The target was a copper-binding protein from unclassified Candidatus Rokubacteria.

Target sequence: MVRPAAYEVRGEVVARAAPDLLLIRHQAVTALGMGAMEMMAVRGAPATLDAAHVSPGDRVRLAVRATGDEISLVWIERER

Starting antibody Fv, with VH and VL each numbered sequentially: VH: EVTLKESGPALVKPTQTLTLTCTFSGFSLDTTRVGVGWIRQPPGKALEWLANIYIADIKKYNPSLKNRLTISKDTSKNQVVLTMTNMDPVDTATYYCARQLGWYFAVWGQGTMVTVSS VL: DIQMTQSPSSLSASVGDRVTITCLASEDIDGSLAWYQQKPGKAPKLLIYAADKLQSGVPSRFSGSGSGTDYTLTISSLQPEDFATYYCQQLVKSPYTFGGGTKVEIK

A model of the two together, with the target as the first chain:
């Protein structure tokens, strides 16, 4: 079984819409059909999002994986 | 199995408001990758994107129609609703709803023809 | 808005021919392009996503290529069931515009 590829995304945190849901305004992610500066929702473990200490306006670098109908967080780090 | 079906009036008079409902099955709008979009096609003409909606009430509208369009969803009913105000004969078209995976329209409804005429 | 110029607007070809349809974007769309097939009286069907990825269930005679502003849909050996109109769509920036369509007729 082959694990789905992870895609690195750079962007800006817009909001944390739920404990497990982060909204990012991002660079284009062609493989996922998402244009630059469009909003992407990413599902992540609450503990992982808590540990990232991100706030609206922060620039971030993150890896995501598309599995079925979800875009899931692999890792995230604040750039500034 | 993913299915979508459009419903609404076949005939609308000029100036009236059109309300279209997309009823879908086989997927949820509570997921981060899946959305529903609306596209129309005037008879014999090209496709035109209207609007879409995703999780967390993320939505976009065609700017040329922004002041006339409202999109909303009811996830408990598996429905998406498009409202378009001030209808005109040039808005006569087949209206489609489609399931988006990312921004790609992977599965389309059969479409519903809306004629705007006195 | 990003304009998508599709060519040719129509073509006629014989069964077995190689058919090429092009789509030109007014600015770089970085491969965020889809191709759809629409038969008369039917809804469009997704063929190609992300410029060159074949949608599940689509025959392998269909392929997509291109980068930047220039994209191509190729049918390697035209079949009678390929009579349809083909549309490209850019998905990089709203409004997510479609090309004007290419009608393919079988001789």
């Amino acid at each position: 079984m082959v694990r789905p590829a992870a895609y690195e995304v750079r962007g800006e945190v817009v909001a944390r819409a739920a404990p497990d849901l982060l909204l990012i305004r991002h660079q284009a992610v062609t493989a996922l059909g998402m244009g630059a500066m469009e909003m992407m929702a990413v599902r992540g473990a609450p503990a992982t999002l808590d540990a990232a200490h991100v706030s609206p306006g922060d620039r971030v670098r993150l890896a995501v994986r598309a599995t079925g109908d979800e875009i899931s967080l692999v890792w995230i780090e604040r750039e500034r | 199995e993913v299915t979508l079906k459009e419903s609404g009036p076949a005939l609308v008079k000029p100036t009236q408001t059109l309300t279209l409902t997309c009823t879908f099955s086989g997927f949820s709008l509570d997921t981060t990758r899946v959305g529903v979009g609306w596209i129309r096609q005037p008879p014999g003409k090209a496709l035109e994107w209207l609007a879409n909606i995703y999780i967390a009430d993320i939505k976009k509208y065609n700017p040329s129609l922004k002041n006339r369009l409202t999109i909303s969803k009811d996830t408990s009913k598996n429905q998406v609703v498009l409202t378009m105000t001030n209808m005109d004969p040039v808005d006569t078209a087949t209206y489609y709803c489609a399931r988006q995976l990312g921004w790609y329209f992977a599965v389309w409804g059969q479409g519903t023809m809306v004629t705007v005429s006195s | 808005d990003i304009q998508m110029t599709q060519s040719p607007s129509s073509l006629s070809a014989s069964v077995g021919d190689r058919v090429t349809i092009t789509c030109l974007a007014s600015e770089d769309i970085d491969g965020s392009l889809a191709w759809y097939q629409q038969k008369p009286g039917k809804a469009p069907k997704l063929l190609i996503y992300a410029a060159d990825k074949l949608q599940s269930g689509v025959p392998s005679r269909f392929s997509g290529s291109g980068s930047g502003t220039d994209y191509t849909l190729t049918i390697s050996s035209l079949q009678p069931e390929d009579f349809a109109t083909y549309y490209c769509q850019q998905l990089v920036k709203s409004p997510y515009t479609f090309g004007g369509g290419t009608k393919v007729e079988i001789k």

All structures and binding effects described here were predicted by computation rather than measured.

The first design combined VH p.Trp103Asn and p.Tyr104Leu with VL p.Gly31Asn and p.Ser32Thr. Both VH aromatics had rested against target Gly33, the tryptophan also against Met34, while both VL residues had grazed target Thr30. The set was predicted to be beneficial and became the baseline. VH Asn103 formed a backbone hydrogen bond with target Gly33, and VL Thr32 bonded to target Thr30. These polar contacts may have outweighed the lost aromatic packing, although no mutation could be credited individually.

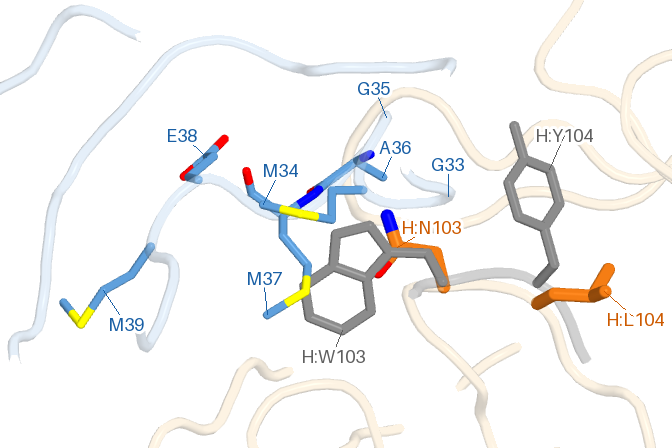
VH p.Trp103Asn and p.Tyr104Leu are shown beside target Gly33 to Met39, with old side chains gray, new ones orange and target residues blue. In every panel, a dashed line is a polar contact in that particular model; the discussion ignores those that don't recur across predictions.

The next design introduced VH p.Thr32Pro, p.Arg33Leu and p.Asn103Trp. The threonine had hydrogen-bonded to target Asp69, Glu70 and Ile71, the arginine to target Leu32, Gly68 and Asp69, and the asparagine to target Gly33. The calculation strongly disfavored it, and no reliable binding mode emerged. Proline lacks both a hydroxyl and a backbone amide hydrogen, so it plausibly broke the threonine's network.

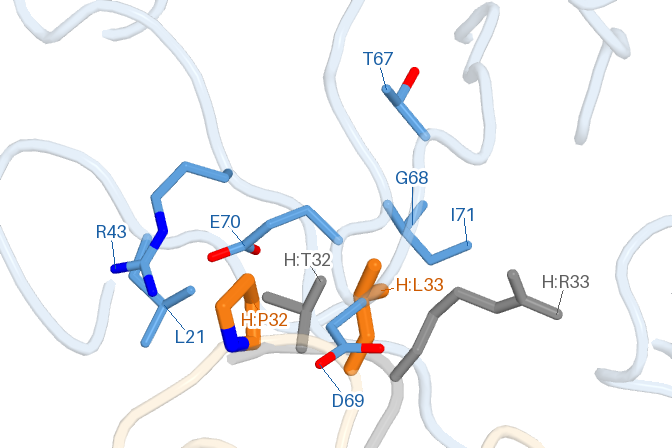
VH p.Thr32Pro and p.Arg33Leu are overlaid on the baseline pose near target Thr67 to Ile71.

VH p.Thr31Lys was then paired with two reversions, VH p.Leu104Tyr and VL p.Thr32Ser. VH Thr31 had contacted target Asp69 and Glu70, VH Leu104 had no stable partner, and VL Thr32 had bonded to target Thr30. This design scored above the baseline and replaced it. VH Lys31 lay against the same acidic pair, VL Ser32 bonded to the backbone of target Ala36, and VH Lys60 regained a salt bridge to target Glu38. Charge complementarity may have helped, though the new lysine formed no salt bridge itself.

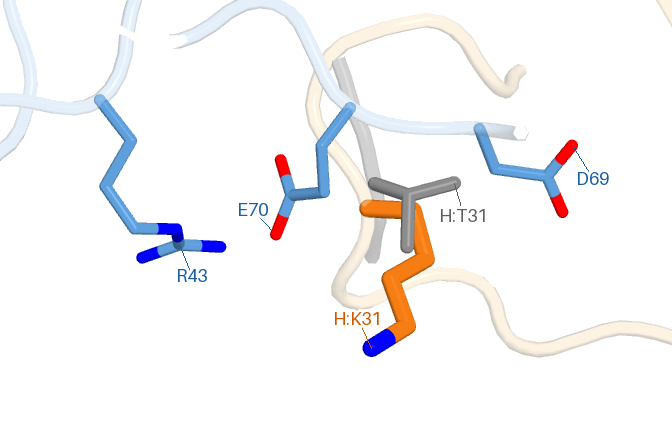
VH p.Thr31Lys appears with target Arg43, Asp69 and Glu70.

VH p.Lys31Phe, VH p.Leu101Phe and VL p.Tyr49Thr replaced that lysine and two residues lying marginally against target Asp69 and Gly33, respectively. The combination was predicted to be neutral and was not retained. VH Phe31 still covered target Asp69 and Glu70, and VH Phe101 met the aspartate, suggesting that a positive charge was not essential there.

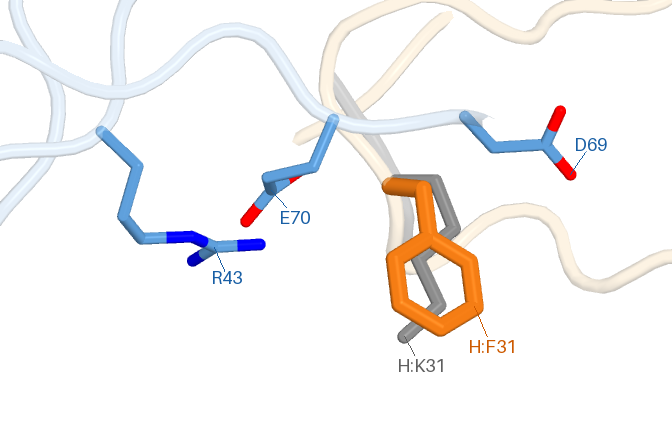
VH p.Lys31Phe is drawn beside target Asp69 and Glu70.

Another design carried VH p.Thr32Pro, p.Ile55Leu and p.Asn103Gly. The threonine had bonded to target Glu70 and Ile71, the isoleucine had leaned on target Leu21, and the asparagine had bonded to target Gly35. It scored far below the baseline and could not be placed with confidence. Proline was again a likely cause, but its effect was not isolated.

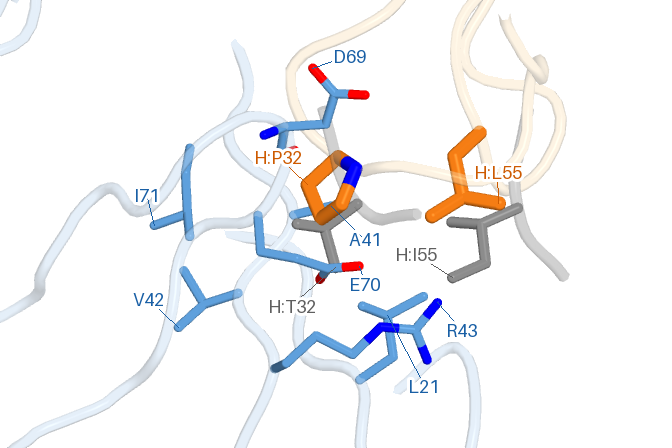
VH p.Thr32Pro and p.Ile55Leu are shown with target Leu21, Glu70 and Ile71.

VH p.Thr32Ser, p.Arg33Leu and p.Asn103Val altered two residues bonded to the target's Gly68 to Ile71 segment and one bonded to its Gly35. Together they were predicted to diminish binding. The serine preserved the threonine's hydrogen bonds, the leucine lost the bond to target Gly68, and the valine bonded through its backbone to target Met34. VL Asp30 also lost its bonds to target Ala28 and Ala36. Removing the threonine's methyl or the asparagine's amide could have contributed.

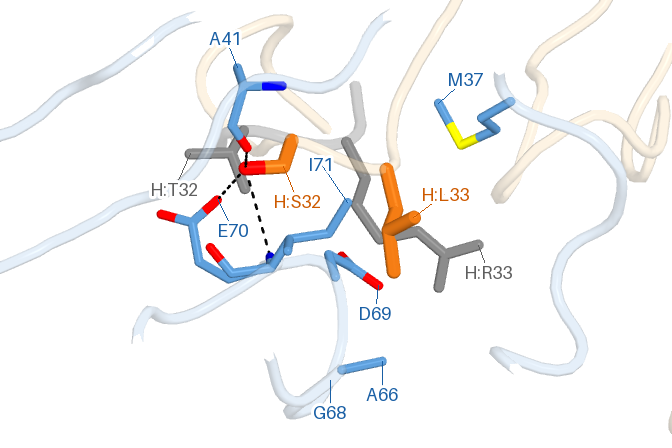
VH p.Thr32Ser and p.Arg33Leu appear near target Ala41 and Gly68 to Ile71.

In VL, p.Tyr49Arg, p.Lys93Glu and p.Tyr96Phe changed a residue skimming target Gly33 and two that engaged target Glu38, by packing and by a hydrogen bond. The design scored level with the baseline, which was kept. VL Glu93 brought a like charge near target Glu38, and VL Phe96 lacked the bonding hydroxyl. The contacts did not explain why this was tolerated.

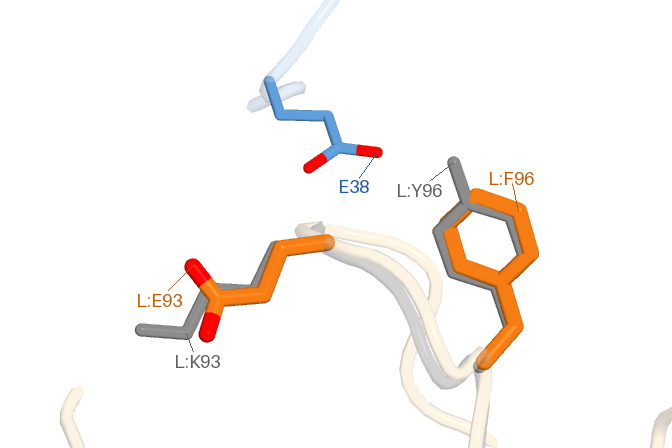
VL p.Lys93Glu and p.Tyr96Phe are drawn with target Glu38.

VH p.Thr32Phe was tested with VL p.Asp30Leu and p.Lys53Tyr. Besides its hydrogen bonds, the threonine had fitted against target Ala41 and Arg43; the aspartate had bonded to target Ala28 and Ala36, and the lysine had touched target Gly33. The set was predicted to be strongly deleterious and yielded no dependable complex. A phenyl ring may have been too bulky and apolar for the threonine's site.

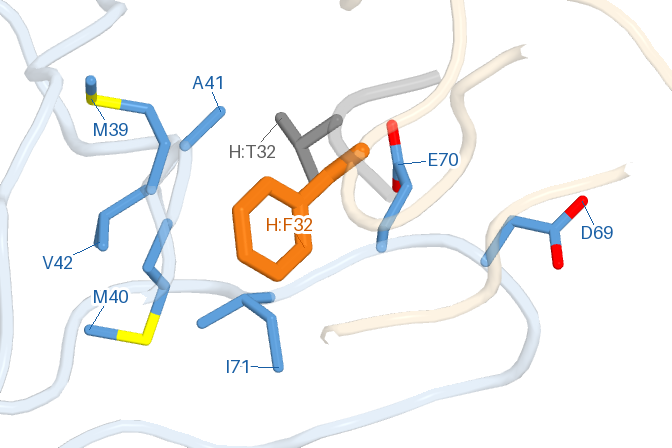
VH p.Thr32Phe is shown among target Ala41, Val42, Glu70 and Ile71.

VH p.Thr32Leu alone removed the hydroxyl that had faced target Glu70 and Ile71. It was predicted to weaken binding greatly. Leucine packed along target Ala41 to Arg43 and made a backbone bond to Asp69, but lost the bonds to Glu70 and Ile71. Hydrophobic contact apparently could not replace a small side chain bonded to this target strand.

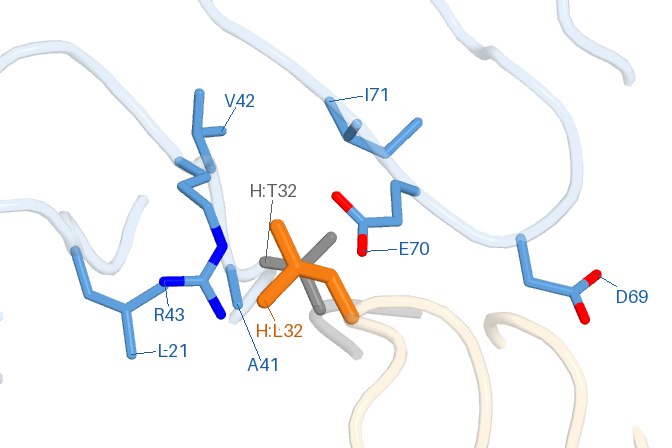
VH p.Thr32Leu appears with target Ala41 to Arg43 and Asp69 to Ile71.

The following design joined VH p.Asn103Trp to VL p.Lys53Arg and p.Lys93Asp. The asparagine had contacted target Gly35 and Met37, and the lysines target Gly33 and Glu38, respectively. It was disfavored by the calculation. Tryptophan lay against target Met34 and Met37 without the Gly35 bond, arginine bonded to target Thr30, and aspartate sat near target Glu38. Because an acid at VL position 93 had been tolerated earlier, the tryptophan seemed the likelier liability.

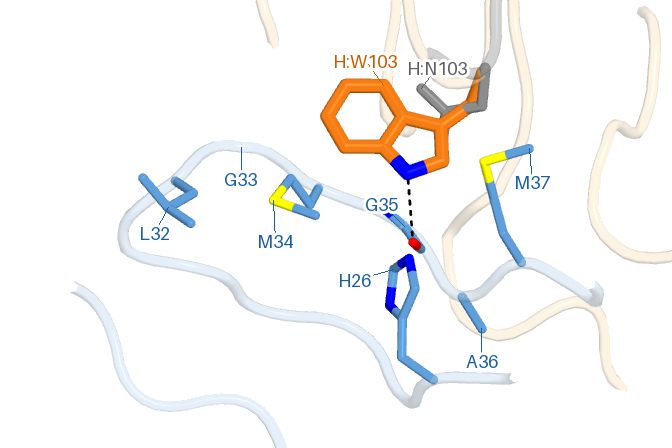
VH p.Asn103Trp is drawn beside target Met34, Gly35 and Met37.

VH p.Gly102Ala added a methyl group where glycine had only brushed target Met37. It was predicted to be neutral and was not carried forward. The contact remained marginal, and VH Asn103 lost its bond to target Gly35, implying that this bond alone mattered little.

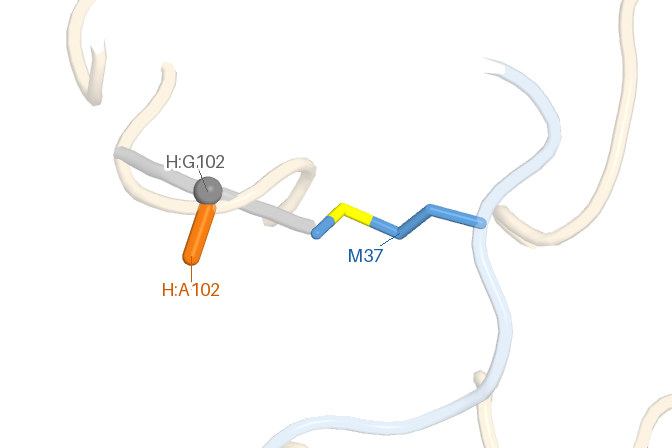
VH p.Gly102Ala is shown next to target Met37.

VH p.Arg33Leu was next examined by itself. The arginine had bonded to the backbone of target Gly68 and Asp69 and lain along Asp69 to Ile71. The mutation was predicted to boost binding and entered the baseline. Leucine kept the backbone bond to target Asp69 and nestled against Met40 and Ile71, whose apolar side chains probably suited it better than a charged group. The earlier losses in designs containing this leucine therefore seemed to stem from the accompanying mutations.

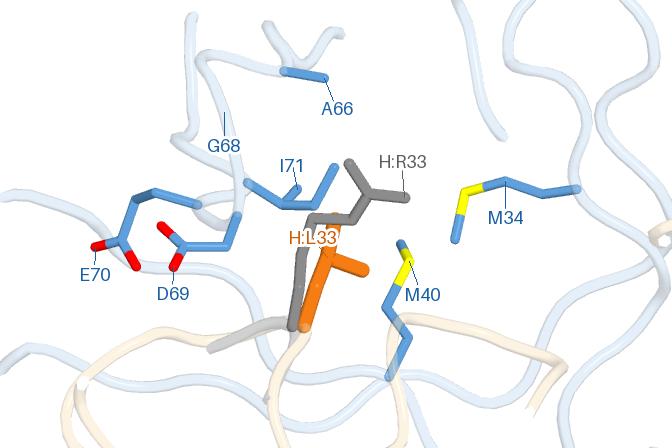
VH p.Arg33Leu appears with target Met40, Gly68, Asp69 and Ile71.

VL p.Leu91Tyr enlarged a residue that had scarcely reached target Ala36. The design scored far below the baseline. Tyrosine met target Gly33 in a shifted pose, and VH Thr32 and VH Tyr54 lost some packing. The ring may have been accommodated only by displacing the antibody.

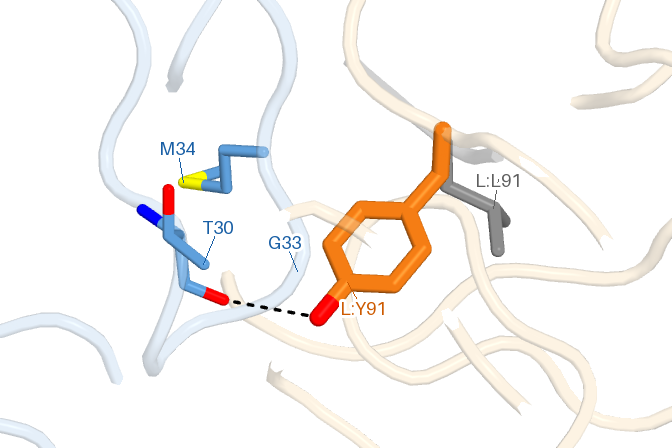
VL p.Leu91Tyr is shown near target Thr30, Gly33 and Met34, with the baseline overlaid on the variant's pose.

VH p.Ile55Ala, p.Gly102Lys and p.Asn103Ile came together with VL p.Ile29Val. VH Ile55 had rested on target Leu21 and VH Asn103 had bonded to target Gly35 and Ala36, while the other two had grazed target Met37 and Ala36. Binding was predicted to weaken sharply. The pose moved, VH Ala55 no longer reached the target, and VH Ile103 offered packing without hydrogen bonds. Either loss, or the bulk of VH Lys102, could have been responsible.

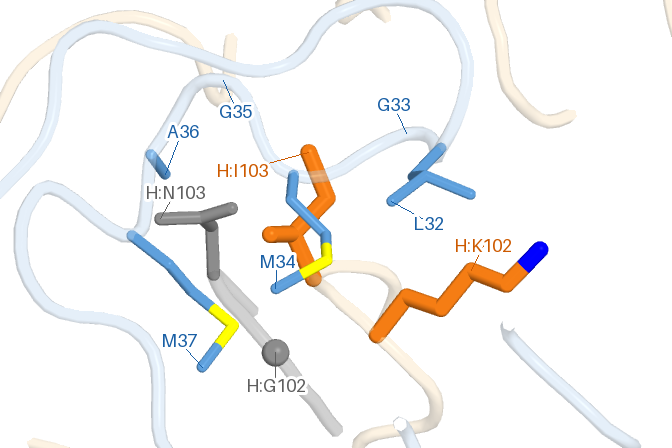
VH p.Gly102Lys and p.Asn103Ile are drawn along target Leu32 to Met37.

A design confined to VL comprised p.Ile29Trp, p.Asp30Arg, p.Asn31His and p.Tyr96Arg. The aspartate had bonded to target Ala28 and Ala36 and the tyrosine to target Glu38; the others had lain at the fringe of target Ala36 and Gly35. It was heavily disfavored by the calculation. The antibody shifted and none of the new residues held a stable contact, perhaps because the enlarged VL loop no longer fitted.

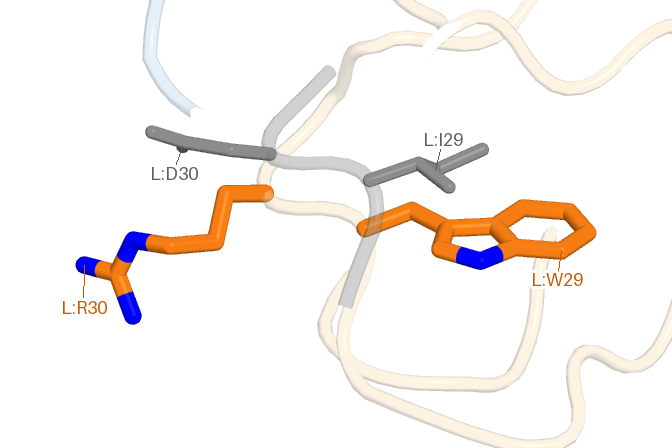
VL p.Ile29Trp and p.Asp30Arg are shown with the baseline overlaid on the variant's pose and no target residues drawn.

VL p.Asp30Gly then removed the side chain of the same aspartate, the partner of target Ala28 and Ala36. The predicted effect was neutral, and the baseline stood. Glycine retained only the backbone bond to target Ala36, suggesting that the carboxylate was dispensable.

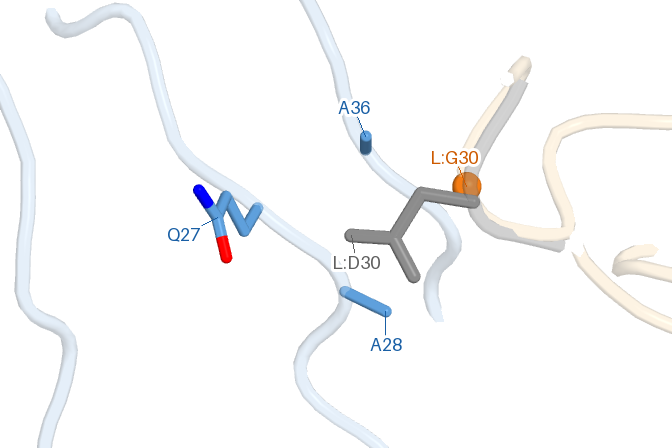
VL p.Asp30Gly appears beside target Gln27, Ala28 and Ala36.

VH p.Lys31Tyr and p.Thr32Arg were combined with VL p.Asp30Met and p.Val92Ile. The VH pair had engaged target Ala41 to Arg43 and Asp69 to Ile71, and the VL pair target Ala28, Ala36 and Glu38. The design was predicted to be severely deleterious, and its placement remained uncertain. This was consistent with intolerance of large residues at VH position 32, though the other mutations may have contributed.

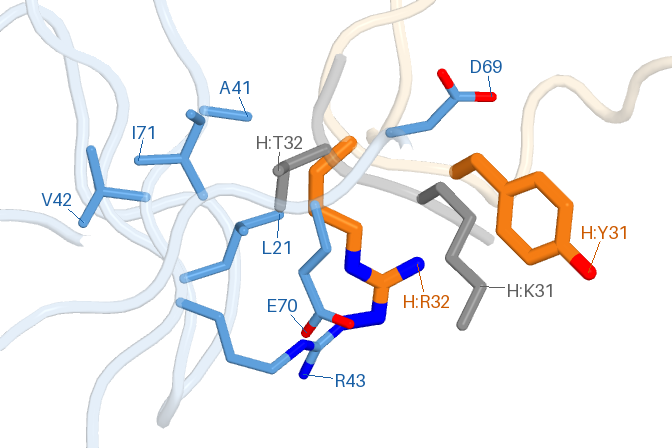
VH p.Lys31Tyr and p.Thr32Arg are drawn with target Arg43 and Asp69 to Ile71.

VH p.Lys31Arg accompanied VL p.Asn31Phe and p.Tyr96Gln. The lysine had touched target Asp69, the asparagine had skimmed target Gly35, and the tyrosine had bonded to target Glu38. The design scored about the same as the baseline and was not adopted. Arginine formed salt bridges with target Asp69 and Glu70, and phenylalanine reached target Ala28, but neither VL Gln96 nor VH Lys60 bonded to target Glu38. Gains and losses may have cancelled.

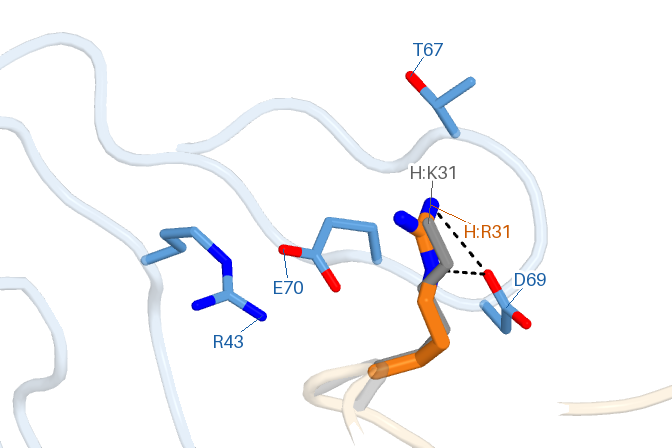
VH p.Lys31Arg is shown with target Asp69 and Glu70.

The best design overall was the baseline established by VH p.Arg33Leu, which also carried VH p.Thr31Lys, VH p.Trp103Asn and VL p.Gly31Asn. It scored far above the starting antibody, with a confidently predicted interface.

Final sequence: VH: EVTLKESGPALVKPTQTLTLTCTFSGFSLDKTLVGVGWIRQPPGKALEWLANIYIADIKKYNPSLKNRLTISKDTSKNQVVLTMTNMDPVDTATYYCARQLGNYFAVWGQGTMVTVSS VL: DIQMTQSPSSLSASVGDRVTITCLASEDIDNSLAWYQQKPGKAPKLLIYAADKLQSGVPSRFSGSGSGTDYTLTISSLQPEDFATYYCQQLVKSPYTFGGGTKVEIK

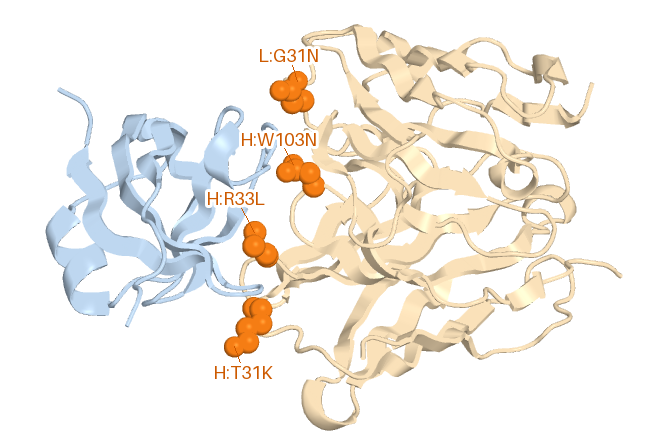
The final complex is shown with the target pale blue, the binder pale orange and side chains differing from the start as orange spheres.

Taken together, the predictions favored a binder anchored on target Asp69 to Ile71 through VH positions 31 to 33. The clearest preference was for a small, hydrogen-bonding threonine at VH position 32. Leucine alone was very costly there, as was every combination containing proline, phenylalanine or arginine, while serine appeared in a milder loss. VH position 33 favored leucine over arginine against target Met40 and Ile71. VH position 31 was more permissive, accepting lysine, arginine or phenylalanine in the combinations tried.

Along the target's Gly33 to Met39 loop, the favored designs bonded to the backbone through VH Asn103 and VL Asp30, Ser32 and Val92. A compact polar residue appeared preferable at VH position 103, although it was never varied alone, and glycine sufficed at VL position 30. VH Tyr54, Ile55 and Ile58 supplied hydrophobic cover for target Leu21, Leu23 and Met39, whereas side-chain contacts with target Glu38 could be traded at little predicted cost. Beyond preserving VH Thr32, the calculations argued against tyrosine at VL position 91 and, less specifically, against combinations adding bulk at VL positions 29 to 31 or VH position 102, all of which came with a displaced pose and much weaker predicted binding.